# Edits to a minibinder against a Thoeris anti-defense 2-like protein

The target was a Thoeris anti-defense 2-like domain-containing protein from Bacteroidota.

Target sequence: MDKNNLTLGEAVTALKEGLRVRRSSWSGDKKFVFRQVPAEIPAEVVPKMQSLPQKVKDYFQGTFEDENKQIASIYYRDQLVLVGLSNSITSYSPSVSDTLAIDWEILD

Starting binder sequence: QEYDAGKMSLEEFQEAYKIFLKDEEKFKEILIKEYGLEEAVTNVIAKNLRKGGANFIYLMHNLFFQ

The two are predicted to dock like this:
Amino acid sequence: MDKNNLTLGEAVTALKEGLRVRRSSWSGDKKFVFRQVPAEIPAEVVPKMQSLPQKVKDYFQGTFEDENKQIASIYYRDQLVLVGLSNSITSYSPSVSDTLAIDWEILD
Amino acid sequence: QEYDAGKMSLEEFQEAYKIFLKDEEKFKEILIKEYGLEEAVTNVIAKNLRKGGANFIYLMHNLFFQ
Repeated sequence: MDKNNLTLGEAVTALKEGLRVRRSSWSGDKKFVFRQVPAEIPAEVVPKMQSLPQKVKDYFQGTFEDENKQIASIYYRDQLVLVGLSNSITSYSPSVSDTLAIDWEILD
Repeated sequence: QEYDAGKMSLEEFQEAYKIFLKDEEKFKEILIKEYGLEEAVTNVIAKNLRKGGANFIYLMHNLFFQ
């Protein structure tokens, strides 16, 4: 696979392989996108998480206690993540421009 | 060694990940003793790092550290 002048589809293939991708046209405030693979956070450590408001933790606690559901964890599903200035981390969804672009590149 | 519990910069966590690659038990010990994490939390972090490697650095830092 070529490493530059790629379509979004080719960039997605690289993302699924764990590679970093970006558009060559992006300025310095967008560095790259990566795939954040699924993660499982078991119920016993949810109270110790620093990233969730207490009311959200309370909701999850209720789901853990529902014996009909047999739910034991929080499940972070596959996501795309954008790294920007100063190591900012945000979710990534392609715009129409990103979707139709042919200037995607693999940084790895 | 006087770090507040749960306070670890992303850069510090990235450096600790280099230790994880060589000695997972030393990595856990650092998180517990120097950064005040509970053992159960460190076990979850280590499990995810074994599974996904560097792909989990940003997520694990975001979920468990200030």

All structures and outcomes were computed rather than measured, with each effect judged by comparing predicted interfaces.

1. Following p.Thr42Val, predicted binding to the target was essentially unaltered. Neither threonine nor valine at this position in the binder's third helix made a steady contact with the target, so exchanging a hydroxyl for a methyl group probably mattered little to the interface. The starting design remained the running best.

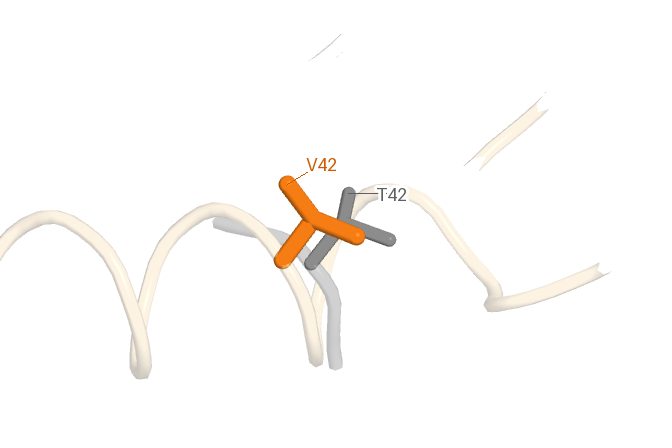
The binder edit p.Thr42Val is shown with the old side chain in gray and the new one in orange, while target residues, blue in the close-ups, lie too far away to be drawn here. In every panel, a dashed line is a polar contact in that particular model; the description keeps to bonds found in a majority of the models.

2. With p.Leu63Trp, modelled binding improved. Leu63, in the binder's fourth helix, had rested against target Ile41, Met49 and Tyr76 and formed a backbone-to-backbone hydrogen bond with Gln50. Tryptophan kept these contacts, reached target Ala39 and added a backbone hydrogen bond with Ser51. Its broad indole ring probably filled this largely hydrophobic site more completely, although neighbouring binder residues also gained and lost contacts. The edit was carried forward.

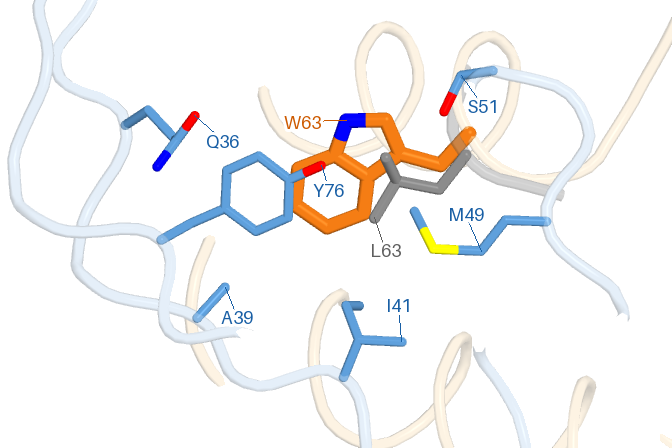
The binder edit p.Leu63Trp is shown with target Gln36, Ala39, Ile41, Met49, Ser51 and Tyr76.

3. Against the target, the p.Ile57Val variant was predicted to perform on par with the running best. Position 57 lay in the binder's fourth helix but had no steady target contact before or after it was shortened. Binder Phe64 gained a contact with target Ile41, to no evident benefit, and the edit was set aside.

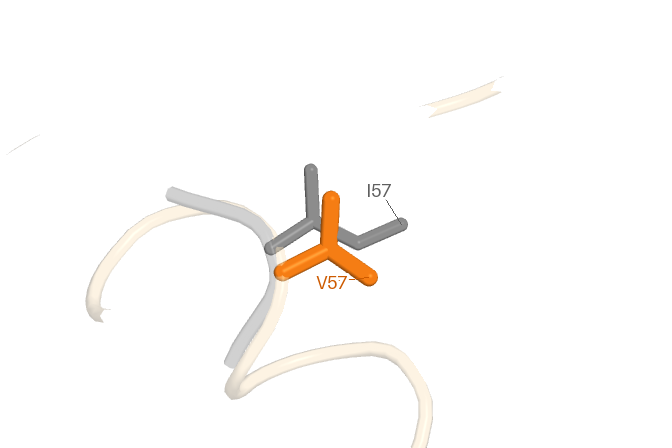
The binder edit p.Ile57Val is shown, with no target residue near enough to draw.

4. Following p.Phe56Gln, computed binding was enhanced. The phenylalanine, in the binder's fourth helix, had lain against target Gln36, Val37 and Ala39. Glutamine still touched Val37 and also formed hydrogen bonds to the backbone of target Arg35 and Val37, suggesting that this stretch of main chain was better served by an amide than by a nonpolar ring. Nearby, binder Asn55 gained a hydrogen bond to the backbone of target Gly18, and binder Tyr58 met target Phe34. The edit joined p.Leu63Trp in the running best.

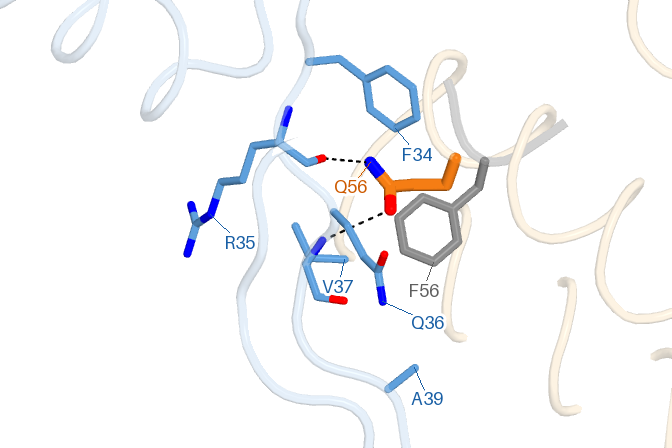
The binder edit p.Phe56Gln is shown with target Phe34, Arg35, Gln36, Val37 and Ala39.

5. In the case of p.Leu10Asn, predicted binding was largely unaffected. Leucine in the binder's first helix had leaned on target Asn87, whereas asparagine only grazed it. That contact apparently contributed little, and the edit was not kept.

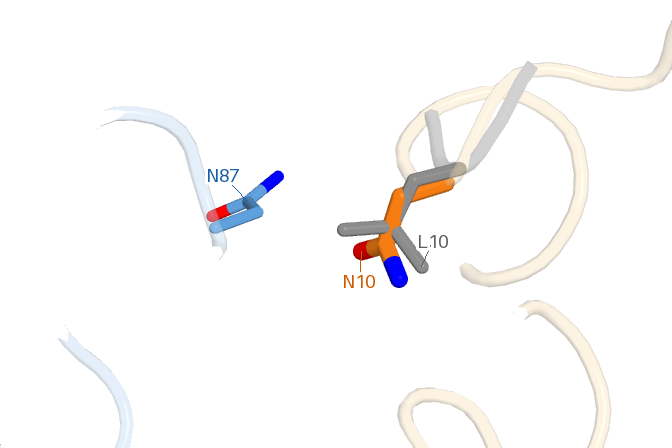
The binder edit p.Leu10Asn is shown beside target Asn87.

6. The p.Asn48Met variant was modelled to bind about as well as the running best. Asparagine in the binder's third helix had only brushed target Val37, Pro38 and Ala39. The longer, nonpolar methionine settled against Ala39, and binder Leu59 reached target Val81, but the extra packing brought no clear advantage. Asn48 was retained.

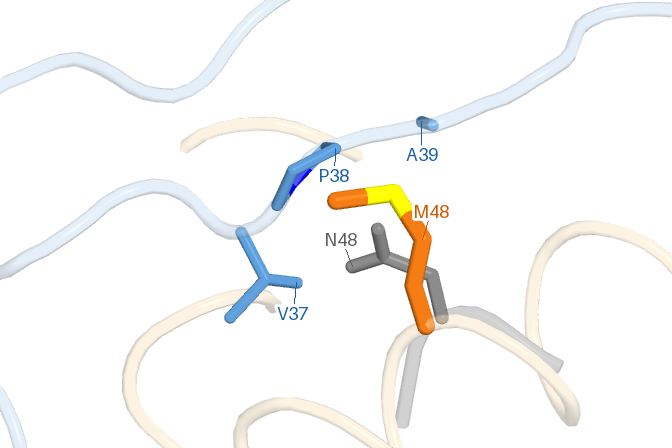
The binder edit p.Asn48Met is shown with target Val37, Pro38 and Ala39.

7. Following p.Tyr58Gly, predicted binding was reduced. From the binder's fourth helix, tyrosine had covered a mostly hydrophobic patch of target strand residues: Phe32, Phe34, Val83, Asn87 and Ile89. Glycine made no steady contact there, and other losses included the hydrogen bond from binder Gln56 to target Val37. Uncovering the patch was the likely cost, perhaps compounded by glycine's tendency to loosen helices. The edit was rejected.

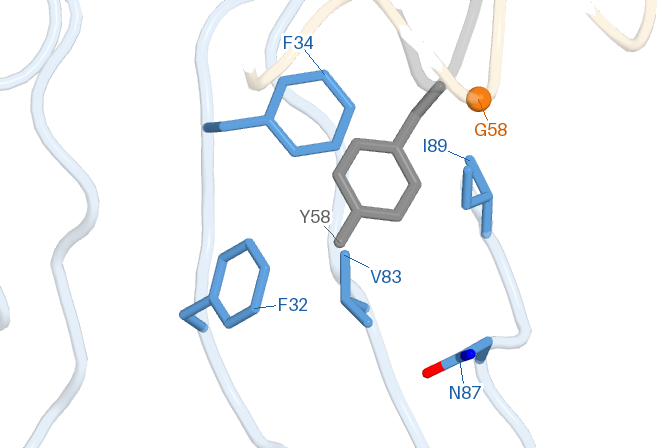
The binder edit p.Tyr58Gly is shown with target Phe32, Phe34, Val83, Asn87 and Ile89.

8. With p.Lys51Tyr, computed binding was about the same. Lysine in the binder's third helix had touched target Val37 and donated a hydrogen bond to the backbone of Pro38. Tyrosine held no steady contact, and binder Gln66 also lost its hydrogen bond to target Gln50. These interactions seemed dispensable, and the running best stood.

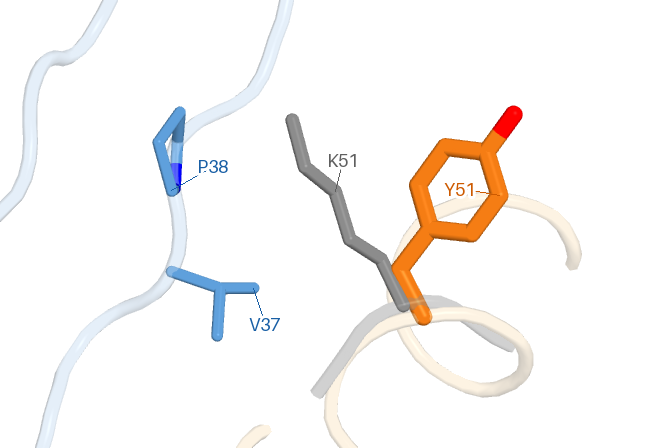
The binder edit p.Lys51Tyr is shown with target Val37 and Pro38.

9. Against the target, the p.Tyr58Ala variant was predicted to perform far worse than the running best. Of the patch that tyrosine had covered, alanine reached only target Ile89, and binder Gln56 again lost its bond to target Val37. Because alanine suits helices, the missing aromatic side chain offered a better explanation than helix flexibility for both results at this position. The contacts did not explain why alanine cost more than glycine. Tyr58 stayed.

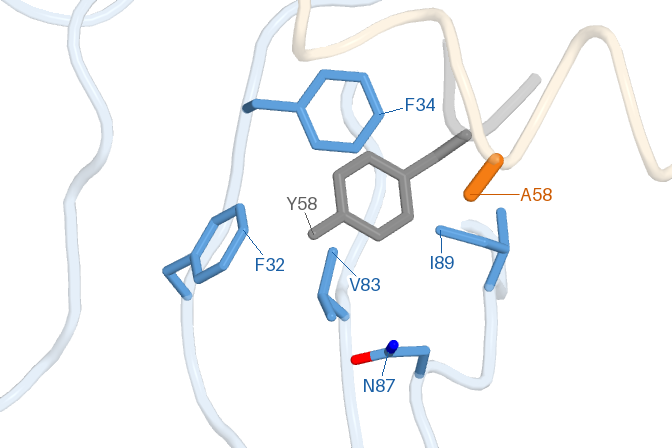
The binder edit p.Tyr58Ala is shown with target Phe32, Phe34, Val83, Asn87 and Ile89.

10. Following p.Ala40Asn, modelled binding was enhanced. Alanine in the binder's third helix had touched Glu44 in a helix of the target. Asparagine instead lay against target Val45 and formed a hydrogen bond with Lys48. An amide oxygen is a good acceptor for lysine, and this pairing plausibly outweighed the loss of contact between binder Gln66 and target Gln50. The edit was added to p.Phe56Gln/p.Leu63Trp in the running best.

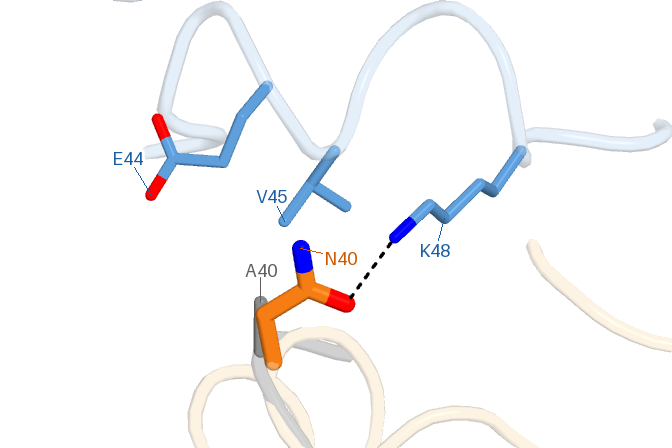
The binder edit p.Ala40Asn is shown with target Glu44, Val45 and Lys48.

11. In the case of p.Gln56Asn, predicted binding suffered greatly. Asparagine offered the same amide on a side chain shorter by one methylene, and it bonded to target Gln36 in place of the backbone of Arg35 and Val37. Binder Lys51 and Asn55 lost their bonds to the backbone of target Pro38 and Gly18, and new contacts from binder Asn48 and Asn55 did not compensate. The site appeared to require glutamine's reach as well as its polarity, and the edit was discarded.

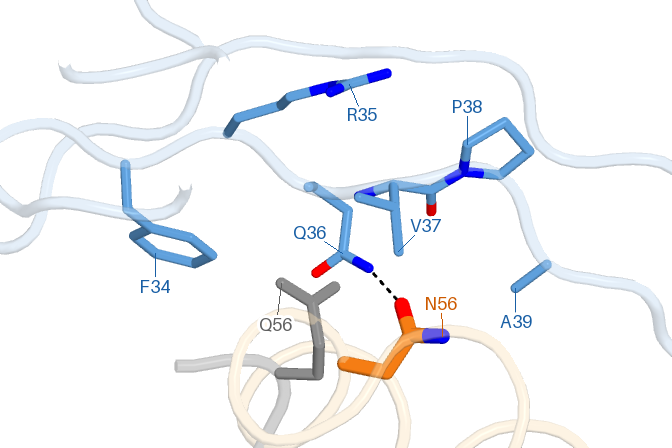
The binder edit p.Gln56Asn is shown with the target segment from Phe34 to Ala39.

12. The p.Trp63Leu variant was computed to bind less well than the running best. The restored leucine kept the contacts with target Ile41, Met49 and Tyr76 and the backbone bond with Gln50, but fell short of Ala39. Among shifts elsewhere, binder Asn40 lost its bond to target Lys48. The reversal supported the inference that the larger ring fitted this site better, and tryptophan was retained.

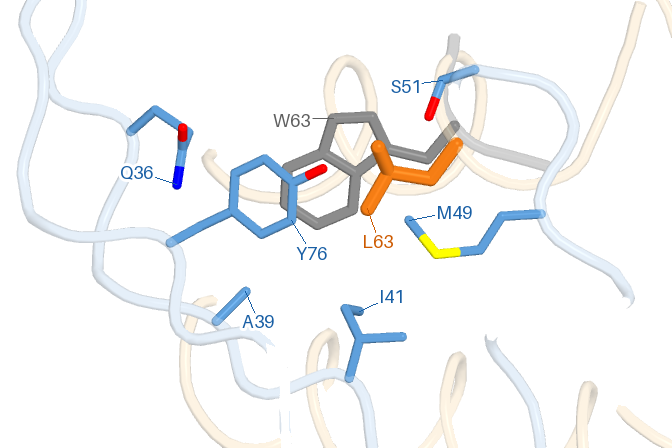
The binder edit p.Trp63Leu is shown with target Gln36, Ala39, Ile41, Met49, Ser51 and Tyr76.

13. Following p.Phe65Gln, predicted binding was little changed. In the loop at the binder's C-terminal end, both residues merely skimmed target Gln50, which probably explained why aromatic and polar side chains served about equally. The edit was not carried forward.

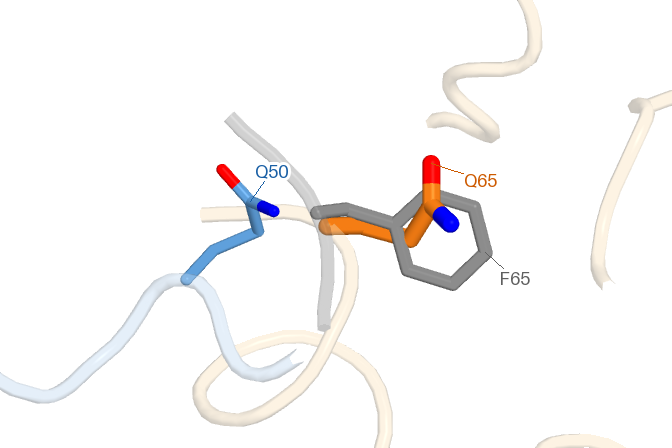
The binder edit p.Phe65Gln is shown beside target Gln50.

14. With p.Leu59Phe, modelled binding suffered. Leucine in the binder's fourth helix had sat against target Phe34 and Gln36. Phenylalanine kept both and extended to target Val81 and Ile89, while binder Asn62 lost its own contact with Ile89. The ring may have crowded the interface, but the contacts alone did not account for the decline. Leu59 was kept.

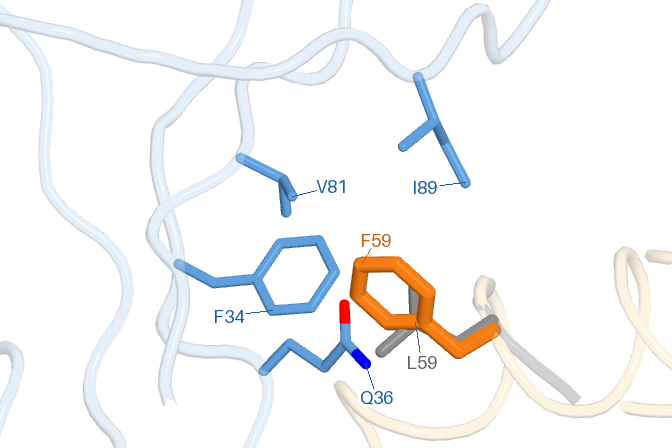
The binder edit p.Leu59Phe is shown with target Phe34, Gln36, Val81 and Ile89.

15. Against the target, the p.Tyr3Thr variant was expected to perform on par with the running best. Tyrosine in the binder's N-terminal loop had rested on target Lys48, whereas threonine made no steady contact. Binder Glu38, Asn40 and Val41 also engaged that lysine, perhaps making the ring redundant. The running best was unchanged.

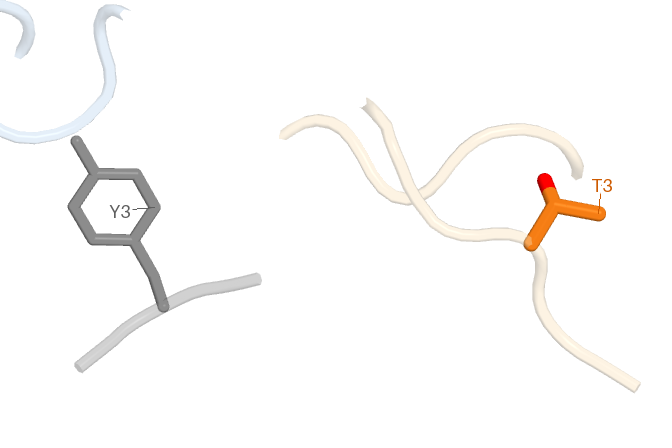
The binder edit p.Tyr3Thr is shown with the old binder laid onto the new pose and no target residue near enough to draw.

16. Following p.Asn40His, predicted binding was reduced. Histidine gave up the contact with target Val45 and the hydrogen bond to Lys48, touching Glu44 as alanine had done. Its bulkier ring presumably could not place an acceptor where the amide had, and the edit was rejected.

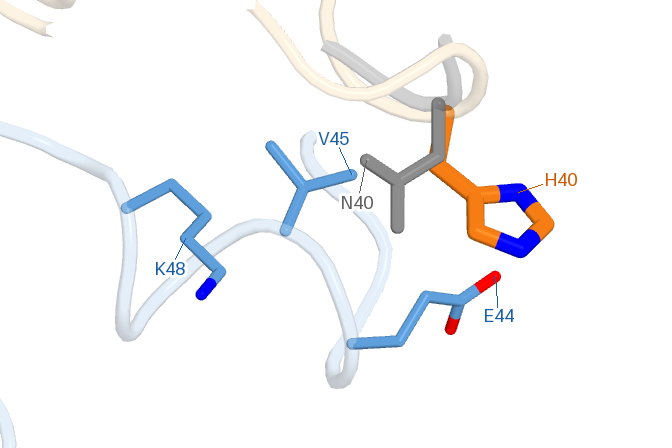
The binder edit p.Asn40His is shown with target Glu44, Val45 and Lys48.

The best design overall carried p.Ala40Asn/p.Phe56Gln/p.Leu63Trp. It was predicted to bind far better than the starting design, and its interface was modelled with confidence.

Final binder sequence: QEYDAGKMSLEEFQEAYKIFLKDEEKFKEILIKEYGLEENVTNVIAKNLRKGGANQIYLMHNWFFQ

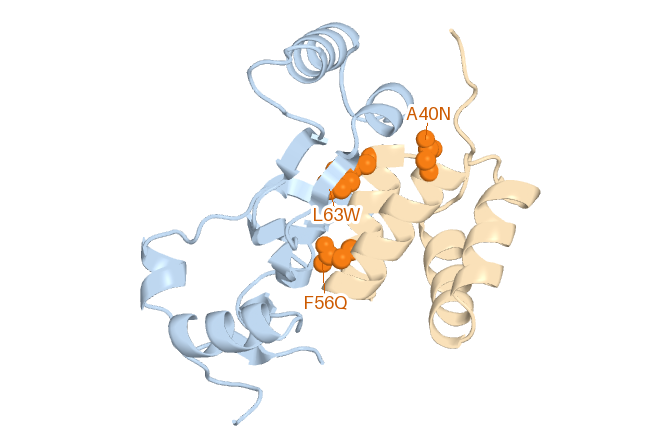
The whole final complex is shown with the target in pale blue, the binder in pale orange and the side chains that differ from the start as orange spheres.

The predictions favored a binder whose fourth helix carried most of the interface. There they preferred a large aromatic residue, Trp63, against target Ala39, Ile41, Met49 and Tyr76, and another, Tyr58, across the target patch around Phe32, Phe34, Val83 and Ile89. At binder position 56 they favored glutamine, an amide long enough to reach the backbone of target Arg35 and Val37, and at position 59 the moderate bulk of leucine. In the binder's third helix they favored a compact hydrogen-bond acceptor, Asn40, facing target Lys48.

The choices predicted to weaken binding were glycine or alanine at binder position 58, leucine at 63, asparagine or phenylalanine at 56, phenylalanine at 59, and alanine or histidine at 40. The single substitutions tried at binder positions 3, 10, 42, 48, 51, 57 and 65 made little difference. Added contact did not by itself improve the predictions, which appeared to reward side chains whose size, reach and polarity matched the part of the target they faced.